# Side-chain changes in a minibinder against a virulence factor domain-containing protein

The target was a virulence factor domain-containing protein from Alphaproteobacteria.

Target sequence: MAKLSVLYWRDIPTLVEGRDKDGVKKVELSKRFSELVDMIAMQKGLVGTDQYLQNWKRKRLPDSDFSASQSVHDLVQEFEERYEKIRNDALTSLE

Starting binder sequence: NINESEMERILREIREIFRRQIERVRREAREEGEEDDDEVRVIIRALRRLQRDVEEEVRRLFQ

A model of the two together, with the target as the first chain:
């Protein structure tokens, strides 16, 4: 049983965390996700604002029956596979 | 050059804005006992990357 969470900036994931009886597993997504955060923040005029900082949120996901390591690996792979959709959604979102 | 002097003034203002934001993130993390948390490190790295990208854009506009 693993407890899972993801650090987001708006709807863009950046860090995946899993915790189970054996410990904690944390994996940062590839740098293209943080580069996307930068691009959206610049495009939307959020640089230097309280709103930029307030958009960083950690969200809890449903528990997993797999280990923290396996669950984090699977989540990371899923996010990496969905990068183009995440990018397109971020570019078309309203403020 | 007046344009170069104006560019440098804008760059200094940008550096101060990011310095204040990074210090704010660190201060809030210290108050919560999470100063060395990986989440805080990711956010600070994101701020430094954003600063670099903004400064590069400013320089491009003044070339």
């Amino acid at each position: 049983m693993a407890k899972l969470s993801v650090l987001y900036w708006r709807d863009i994931p950046t860090l995946v965390e899993g915790r189970d009886k054996d410990g904690v597993k944390k994996v940062e997504l590839s740098k293209r996700f943080s580069e996307l955060v930068d691009m959206i923040a610049m495009q939307k005029g959020l640089v230097g604002t309280d709103q930029y900082l307030q958009n960083w949120k950690r969200k809890r996901l449903p528990d997993s029956d797999f280990s923290a390591s396996q669950s984090v690996h699977d989540l990371v792979q899923e996010f990496e596979e969905r990068y183009e959709k995440i990018r397109n959604d971020a570019l078309t979102s309203l403020e | 050059n007046i344009n170069e002097s104006e560019m440098e003034r804008i760059l200094r203002e940008i550096r101060e804005i990011f310095r204040r934001q990074i210090e704010r993130v660190r201060r809030e993390a210290r108050e919560e006992g999470e100063e060395d948390d990986d989440e805080v490190r990711v956010i600070i790295r994101a701020l430094r990357r954003l600063q670099r990208d903004v400064e590069e854009e400013v320089r491009r506009l003044f070339q």

All structures and binding effects described here were predicted by computation, and none was measured experimentally.

## 1. D37Y+E39F+R49Y

In the starting binder, the first parent sequence, D37 formed a salt bridge with target K26, E39 met target L7 and R58, and R49 lay against target D38. Making all three aromatic was predicted to hurt binding severely. No reliable complex emerged, and although lost charge pairing may have contributed, no single change could be blamed.

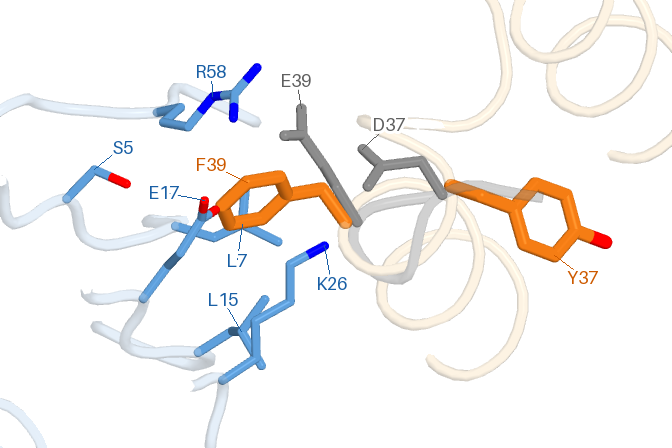
E39F and D37Y near target L7, K26 and R58, with old side chains in gray, new ones in orange and target residues in blue. The close-ups each come from a single predicted structure, whose polar contacts are dashed; a bond that most other predictions lack is treated as absent in the text.

## 2. F18M

F18, in the binder's first helix, rested on target V47. With methionine, predicted affinity held steady, and the parent sequence was retained. M18 only grazed target V47 and G48, suggesting that the aromatic ring was not essential.

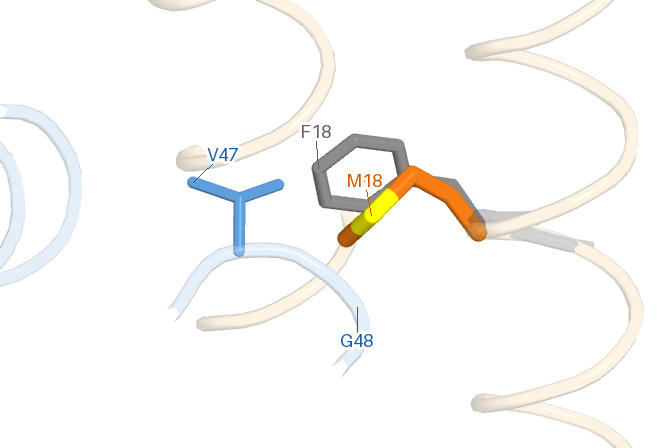
F18M beside target V47 and G48.

## 3. L50K

L50, in the binder's second helix, sat among target D38, M42, V47 and Y52. The lysine mutant was predicted to bind far less tightly than the parent sequence. It could not be placed with confidence, probably because burying a charge in this largely nonpolar patch outweighed any attraction to target D38.

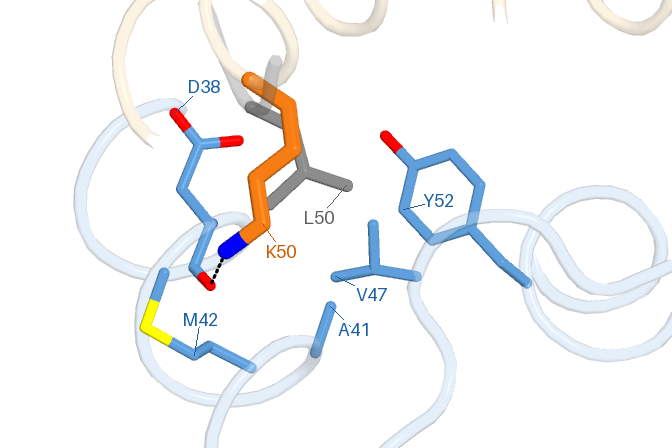
L50K among target D38, M42, V47 and Y52.

## 4. Q21W+R24F+I43S

Binder Q21 touched target G48 and L53 and hydrogen-bonded to the backbone of T49. Binder R24 met target D50 and L53, while binder I43 lay on target W56. The three changes appeared to damage modelled binding badly. Without a dependable structure, crowding, lost polar bonds and lost packing could not be told apart.

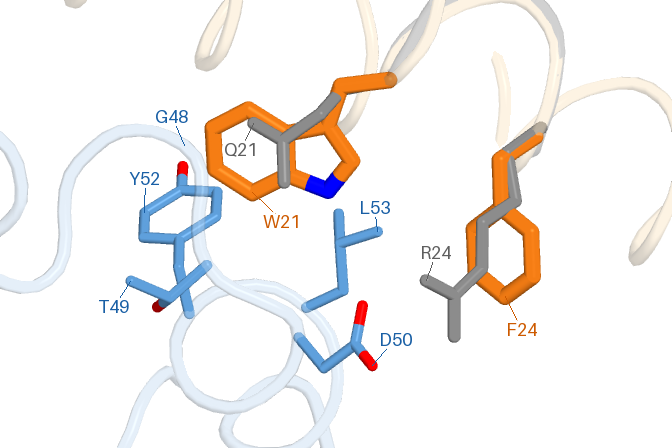
Q21W and R24F, overlaid on the parent's pose, near target G48, T49, D50 and L53.

## 5. R24K+I43V+L47V

Binder R24 paired with target D50, while binder I43 contacted target W56 and binder L47 contacted target Y52 and L53. For this conservative mutant, computed affinity declined. K24 and V43 kept their predecessors' partners, but binder V47 scarcely reached its own, and binder D37 lost its salt bridge to target K26. Shortening two neighbouring nonpolar side chains together may have loosened the fit.

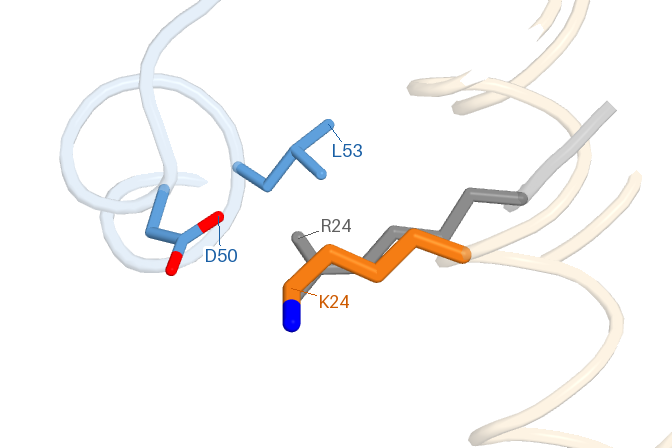
R24K beside target D50 and L53.

## 6. L47M

Binder L47, against target Y52 and L53, was next changed alone. The modelled complex was less tight than that of the parent sequence. Methionine kept both partners, but binder Q21 lost contact with target L53, so the longer side chain may have disturbed nearby packing.

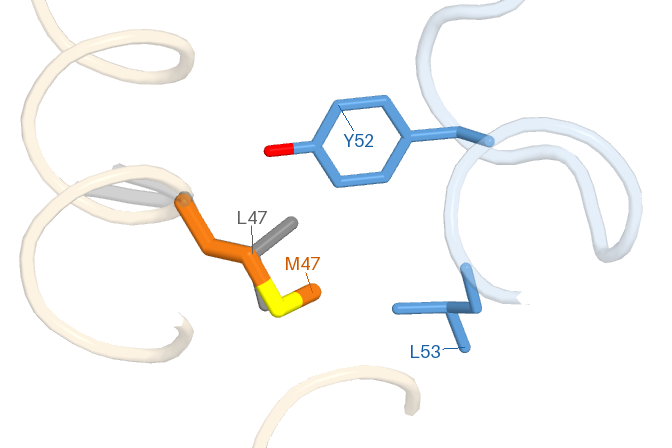
L47M beside target Y52 and L53.

## 7. L47H

Histidine replaced the same binder leucine facing target Y52 and L53. This was predicted to impair binding greatly. H47 held target Y52 but lost L53, and a rigid, polar ring was probably a poor match for this hydrophobic surface.

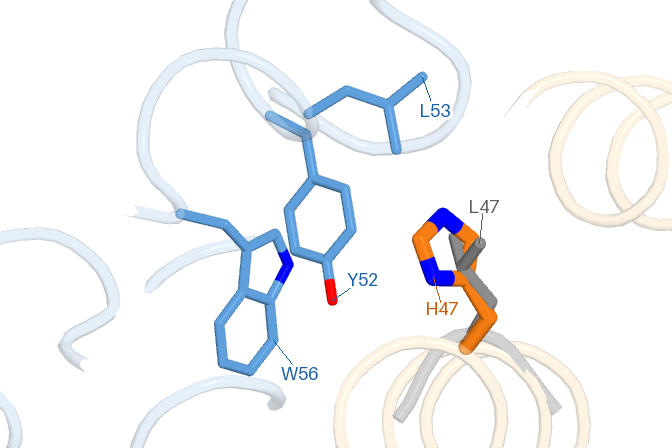
L47H near target Y52, L53 and W56.

## 8. V25I+R49Y+L50V

Binder V25 touched target L53, binder R49 touched target D38, and binder L50 occupied the patch around target M42 and Y52. Predicted affinity fell sharply for this mutant. No trustworthy binding geometry was found. Valine may have underfilled the patch, although its effect was not isolated.

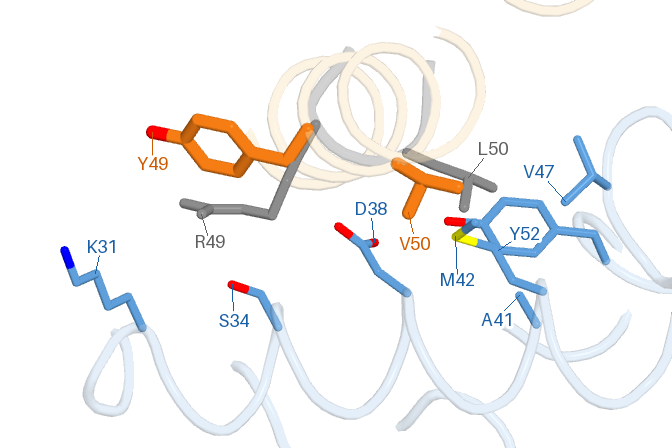
L50V and R49Y, overlaid on the parent's pose, near target S34, D38, M42, V47 and Y52.

## 9. E39A

E39, early in the binder's second helix, lay against target L7 and formed a salt bridge with target R58. The alanine mutant was predicted to bind more tightly and became the parent sequence. A39 kept the L7 contact without the salt bridge, while binder R49 and V54 lost packing against target D38 and V47, respectively. These contacts did not explain the gain, though stripping water from a glutamate beside a leucine may have cost more than the ion pair returned.

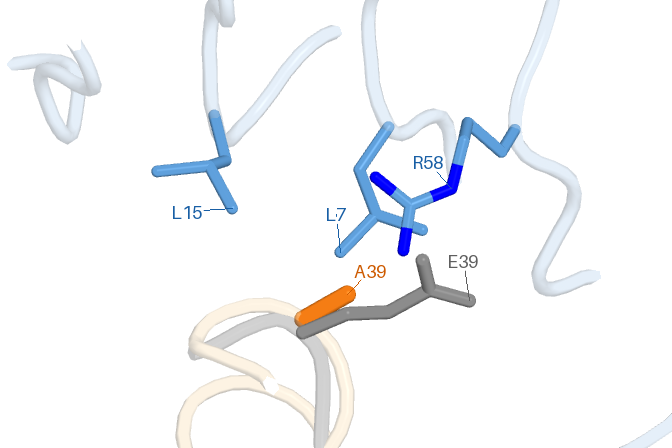
E39A near target L7, L15 and R58.

## 10. Q21L

In the new parent sequence, Q21 rested against target G48 and L53. Leucine appeared to hurt computed binding. It kept both contacts, but binder R24 came away from target L53 and binder R49 exchanged its salt bridge with target D38 for simple packing. A polar amide may have been better suited to the backbone of this target loop.

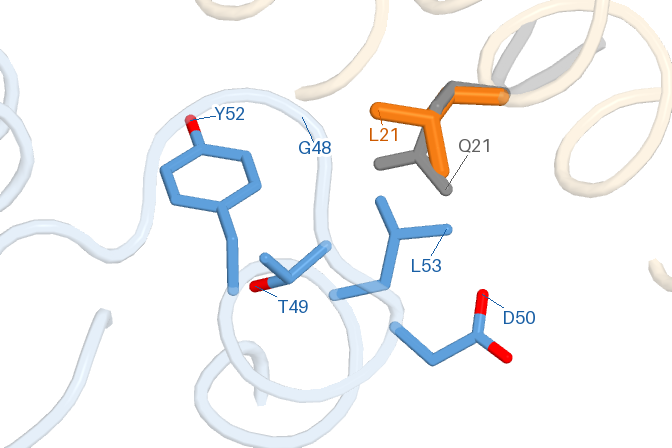
Q21L near target G48, T49 and L53.

## 11. A39S+R45S+L50I

Binder A39 touched target L7, binder R45 paired with target E28, and binder L50 met target D38, M42, V47 and Y52. Predicted affinity dropped for this mutant. S39 gained a hydrogen bond to target R58, but S45 had no stable partner and I50 lost target M42. Those losses plausibly outweighed the new bond.

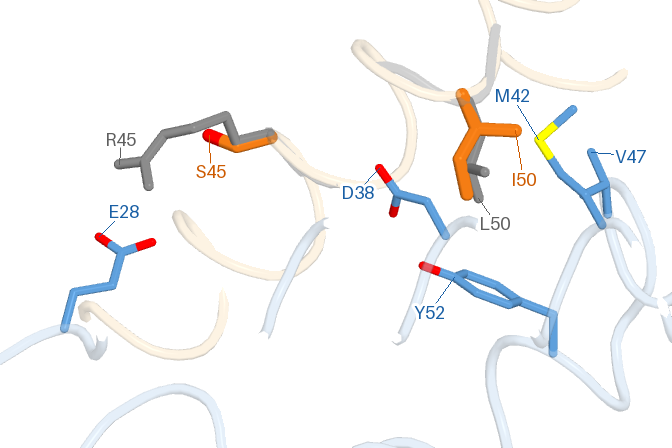
L50I and R45S near target E28, D38, M42 and Y52.

## 12. I17D+Q21L+R24K

Along the binder's first helix, I17 touched target G48, Q21 touched target G48 and L53, and R24 met target D50 and L53. The mutant was modelled as binding much less tightly than the parent sequence. D17 only brushed target G48, although L21 packed more broadly and K24 kept its salt bridge. An acid beside the target loop may have added to the penalty seen with Q21L alone.

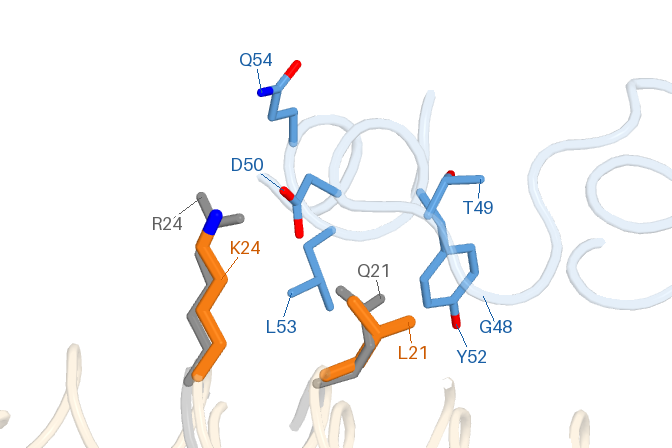
Q21L and R24K near target G48, T49, D50 and L53.

## 13. Q21N+R24E+I43V

Binder Q21 lay on target G48 and L53, binder R24 paired with target D50, and binder I43 contacted target W56. Together, the changes were predicted to weaken binding greatly. N21 lost target G48 and E24 lost the salt bridge, whereas V43 still reached target W56. Reversing the charge beside target D50 was a likely contributor.

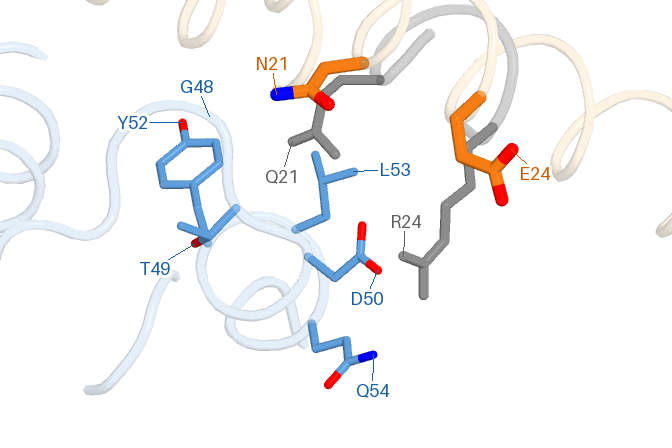
Q21N and R24E near target G48, D50 and L53.

## 14. I17F+E34K+A46G

Binder I17 touched target G48, binder loop residue E34 grazed target R58, and binder A46 lightly met target D38, Y52 and W56. Computed affinity declined steeply. F17 reached target G48 and T49, but K34 found no lasting partner and G46 lost target W56. Binder Q21 and R24 also lost some packing. Crowding by the ring, repulsion from target R58 or a helix loosened by glycine could each have contributed.

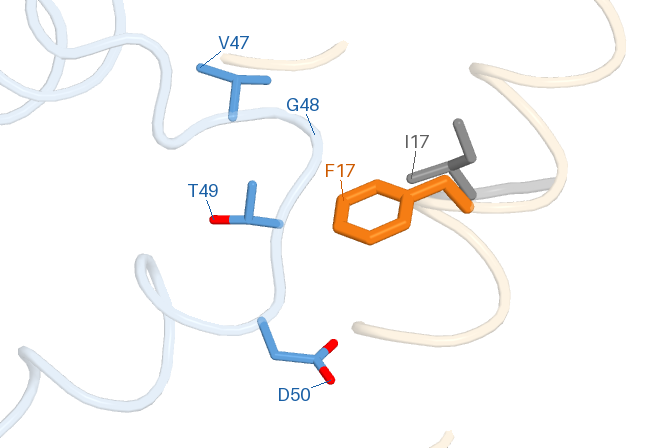
I17F near target V47, G48 and T49.

## 15. L47F

Phenylalanine replaced binder L47 against target Y52 and L53. The predicted complex was far weaker than that of the parent sequence. F47 additionally reached target T49, but binder Q21 lost target G48 and binder L50 lost target D38. As with methionine, a larger residue seemed to displace its neighbours.

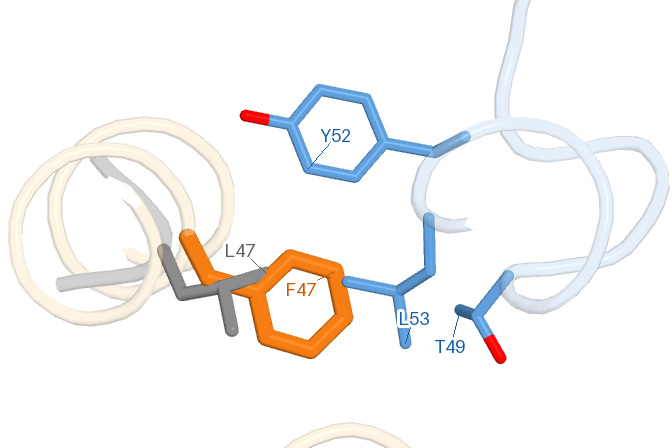
L47F beside target T49, Y52 and L53.

## 16. I43Y

I43, in the binder's second helix, rested on target W56. Tyrosine was predicted to harm binding severely. No convincing complex was obtained, possibly because the bulky ring could not fit against the tryptophan.

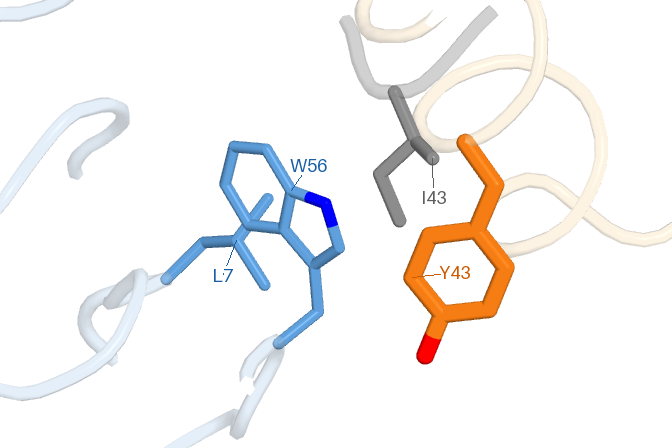
I43Y near target L7 and W56.

## 17. A39K+R45Q+L47F

Binder A39 touched target L7, binder R45 paired with target E28, and binder L47 lay on target Y52 and L53. Modelled affinity fell greatly for this mutant. K39 extended to target W56, Q45 only skimmed target E28, and binder I17 and Q21 lost packing. L47F had been very costly alone, so the effects of the other changes remained uncertain.

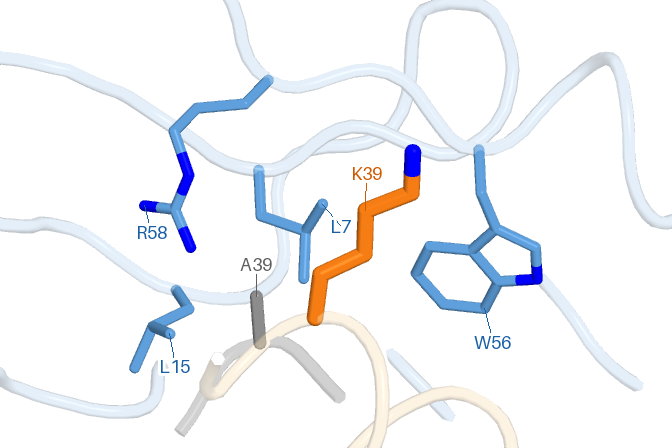
A39K near target L7, W56 and R58.

## 18. D38A+L47V+D53K

In the binder's second helix, D38 formed a salt bridge with target K26, L47 touched target Y52 and L53, and D53 sat near the like-charged target D38. The mutant was predicted to bind more tightly than the parent sequence and replaced it.

Binder K53 formed a salt bridge with target D38 and lay against target M42. Binder A38 still touched target K26, while binder V47 made only light contact. Turning repulsion into attraction at position 53 was the most plausible explanation, but none of these changes was tested alone.

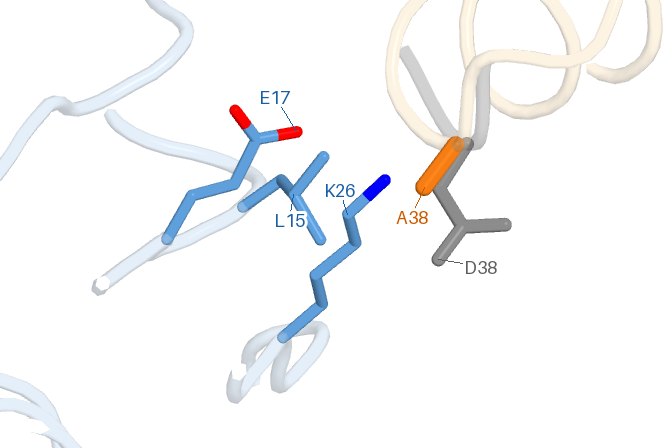
Binder D38A near target L15, E17 and K26.

## 19. Q21L+V42Y+V54A

Binder Q21 contacted target G48, L53 and the T49 backbone. Binder V42 sat among target L7, E28 and W56, and binder V54 grazed target V47. Predicted binding was essentially unchanged, so the parent sequence was kept. L21 traded the backbone hydrogen bond for packing, Y42 additionally reached target T14, and A54 made no steady contact. The tyrosine may have offset a cost from Q21L.

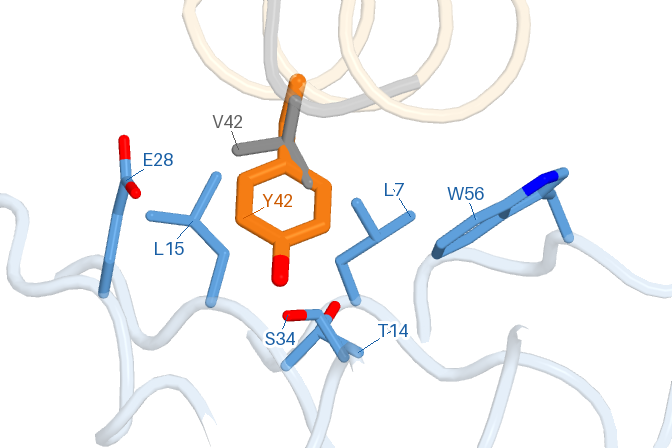
V42Y among target L7, T14, E28 and W56.

## What the predictions favored

The best design was mutant 18, which carried D38A+E39A+L47V+D53K and was predicted to bind far better than the starting binder.

Final binder sequence: NINESEMERILREIREIFRRQIERVRREAREEGEEDDAAVRVIIRAVRRLQRKVEEEVRRLFQ

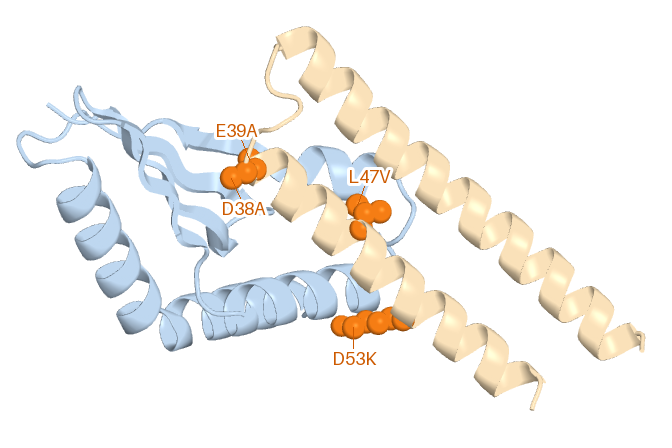
The final complex, with the target in pale blue, the binder in pale orange and side chains that differ from the start as orange spheres.

The predictions favored a closely fitted aliphatic core on the binder's second helix, with L50 against target M42, V47 and Y52, and I43 against target L7 and W56. Binder position 47 suited leucine or, in the final combination, valine. Lysine at 50, tyrosine at 43, and methionine, histidine or phenylalanine at 47 were each disfavored. There was more latitude at binder position 18, which accepted methionine, and at 42, which accepted tyrosine alongside other changes.

Around this core, the predictions favored binder Q21 beside the target's G48–T49 loop, and alanine over glutamate at binder position 39. Salt bridges from binder positions 38 and 39 were dispensable. By contrast, the best design placed positive side chains opposite the target's acids, with R24 at target D50, R45 at target E28, and R49 and K53 at target D38. Although these positions were changed only in combinations, the predictions argued for keeping them basic and against facing a target acid with another acid.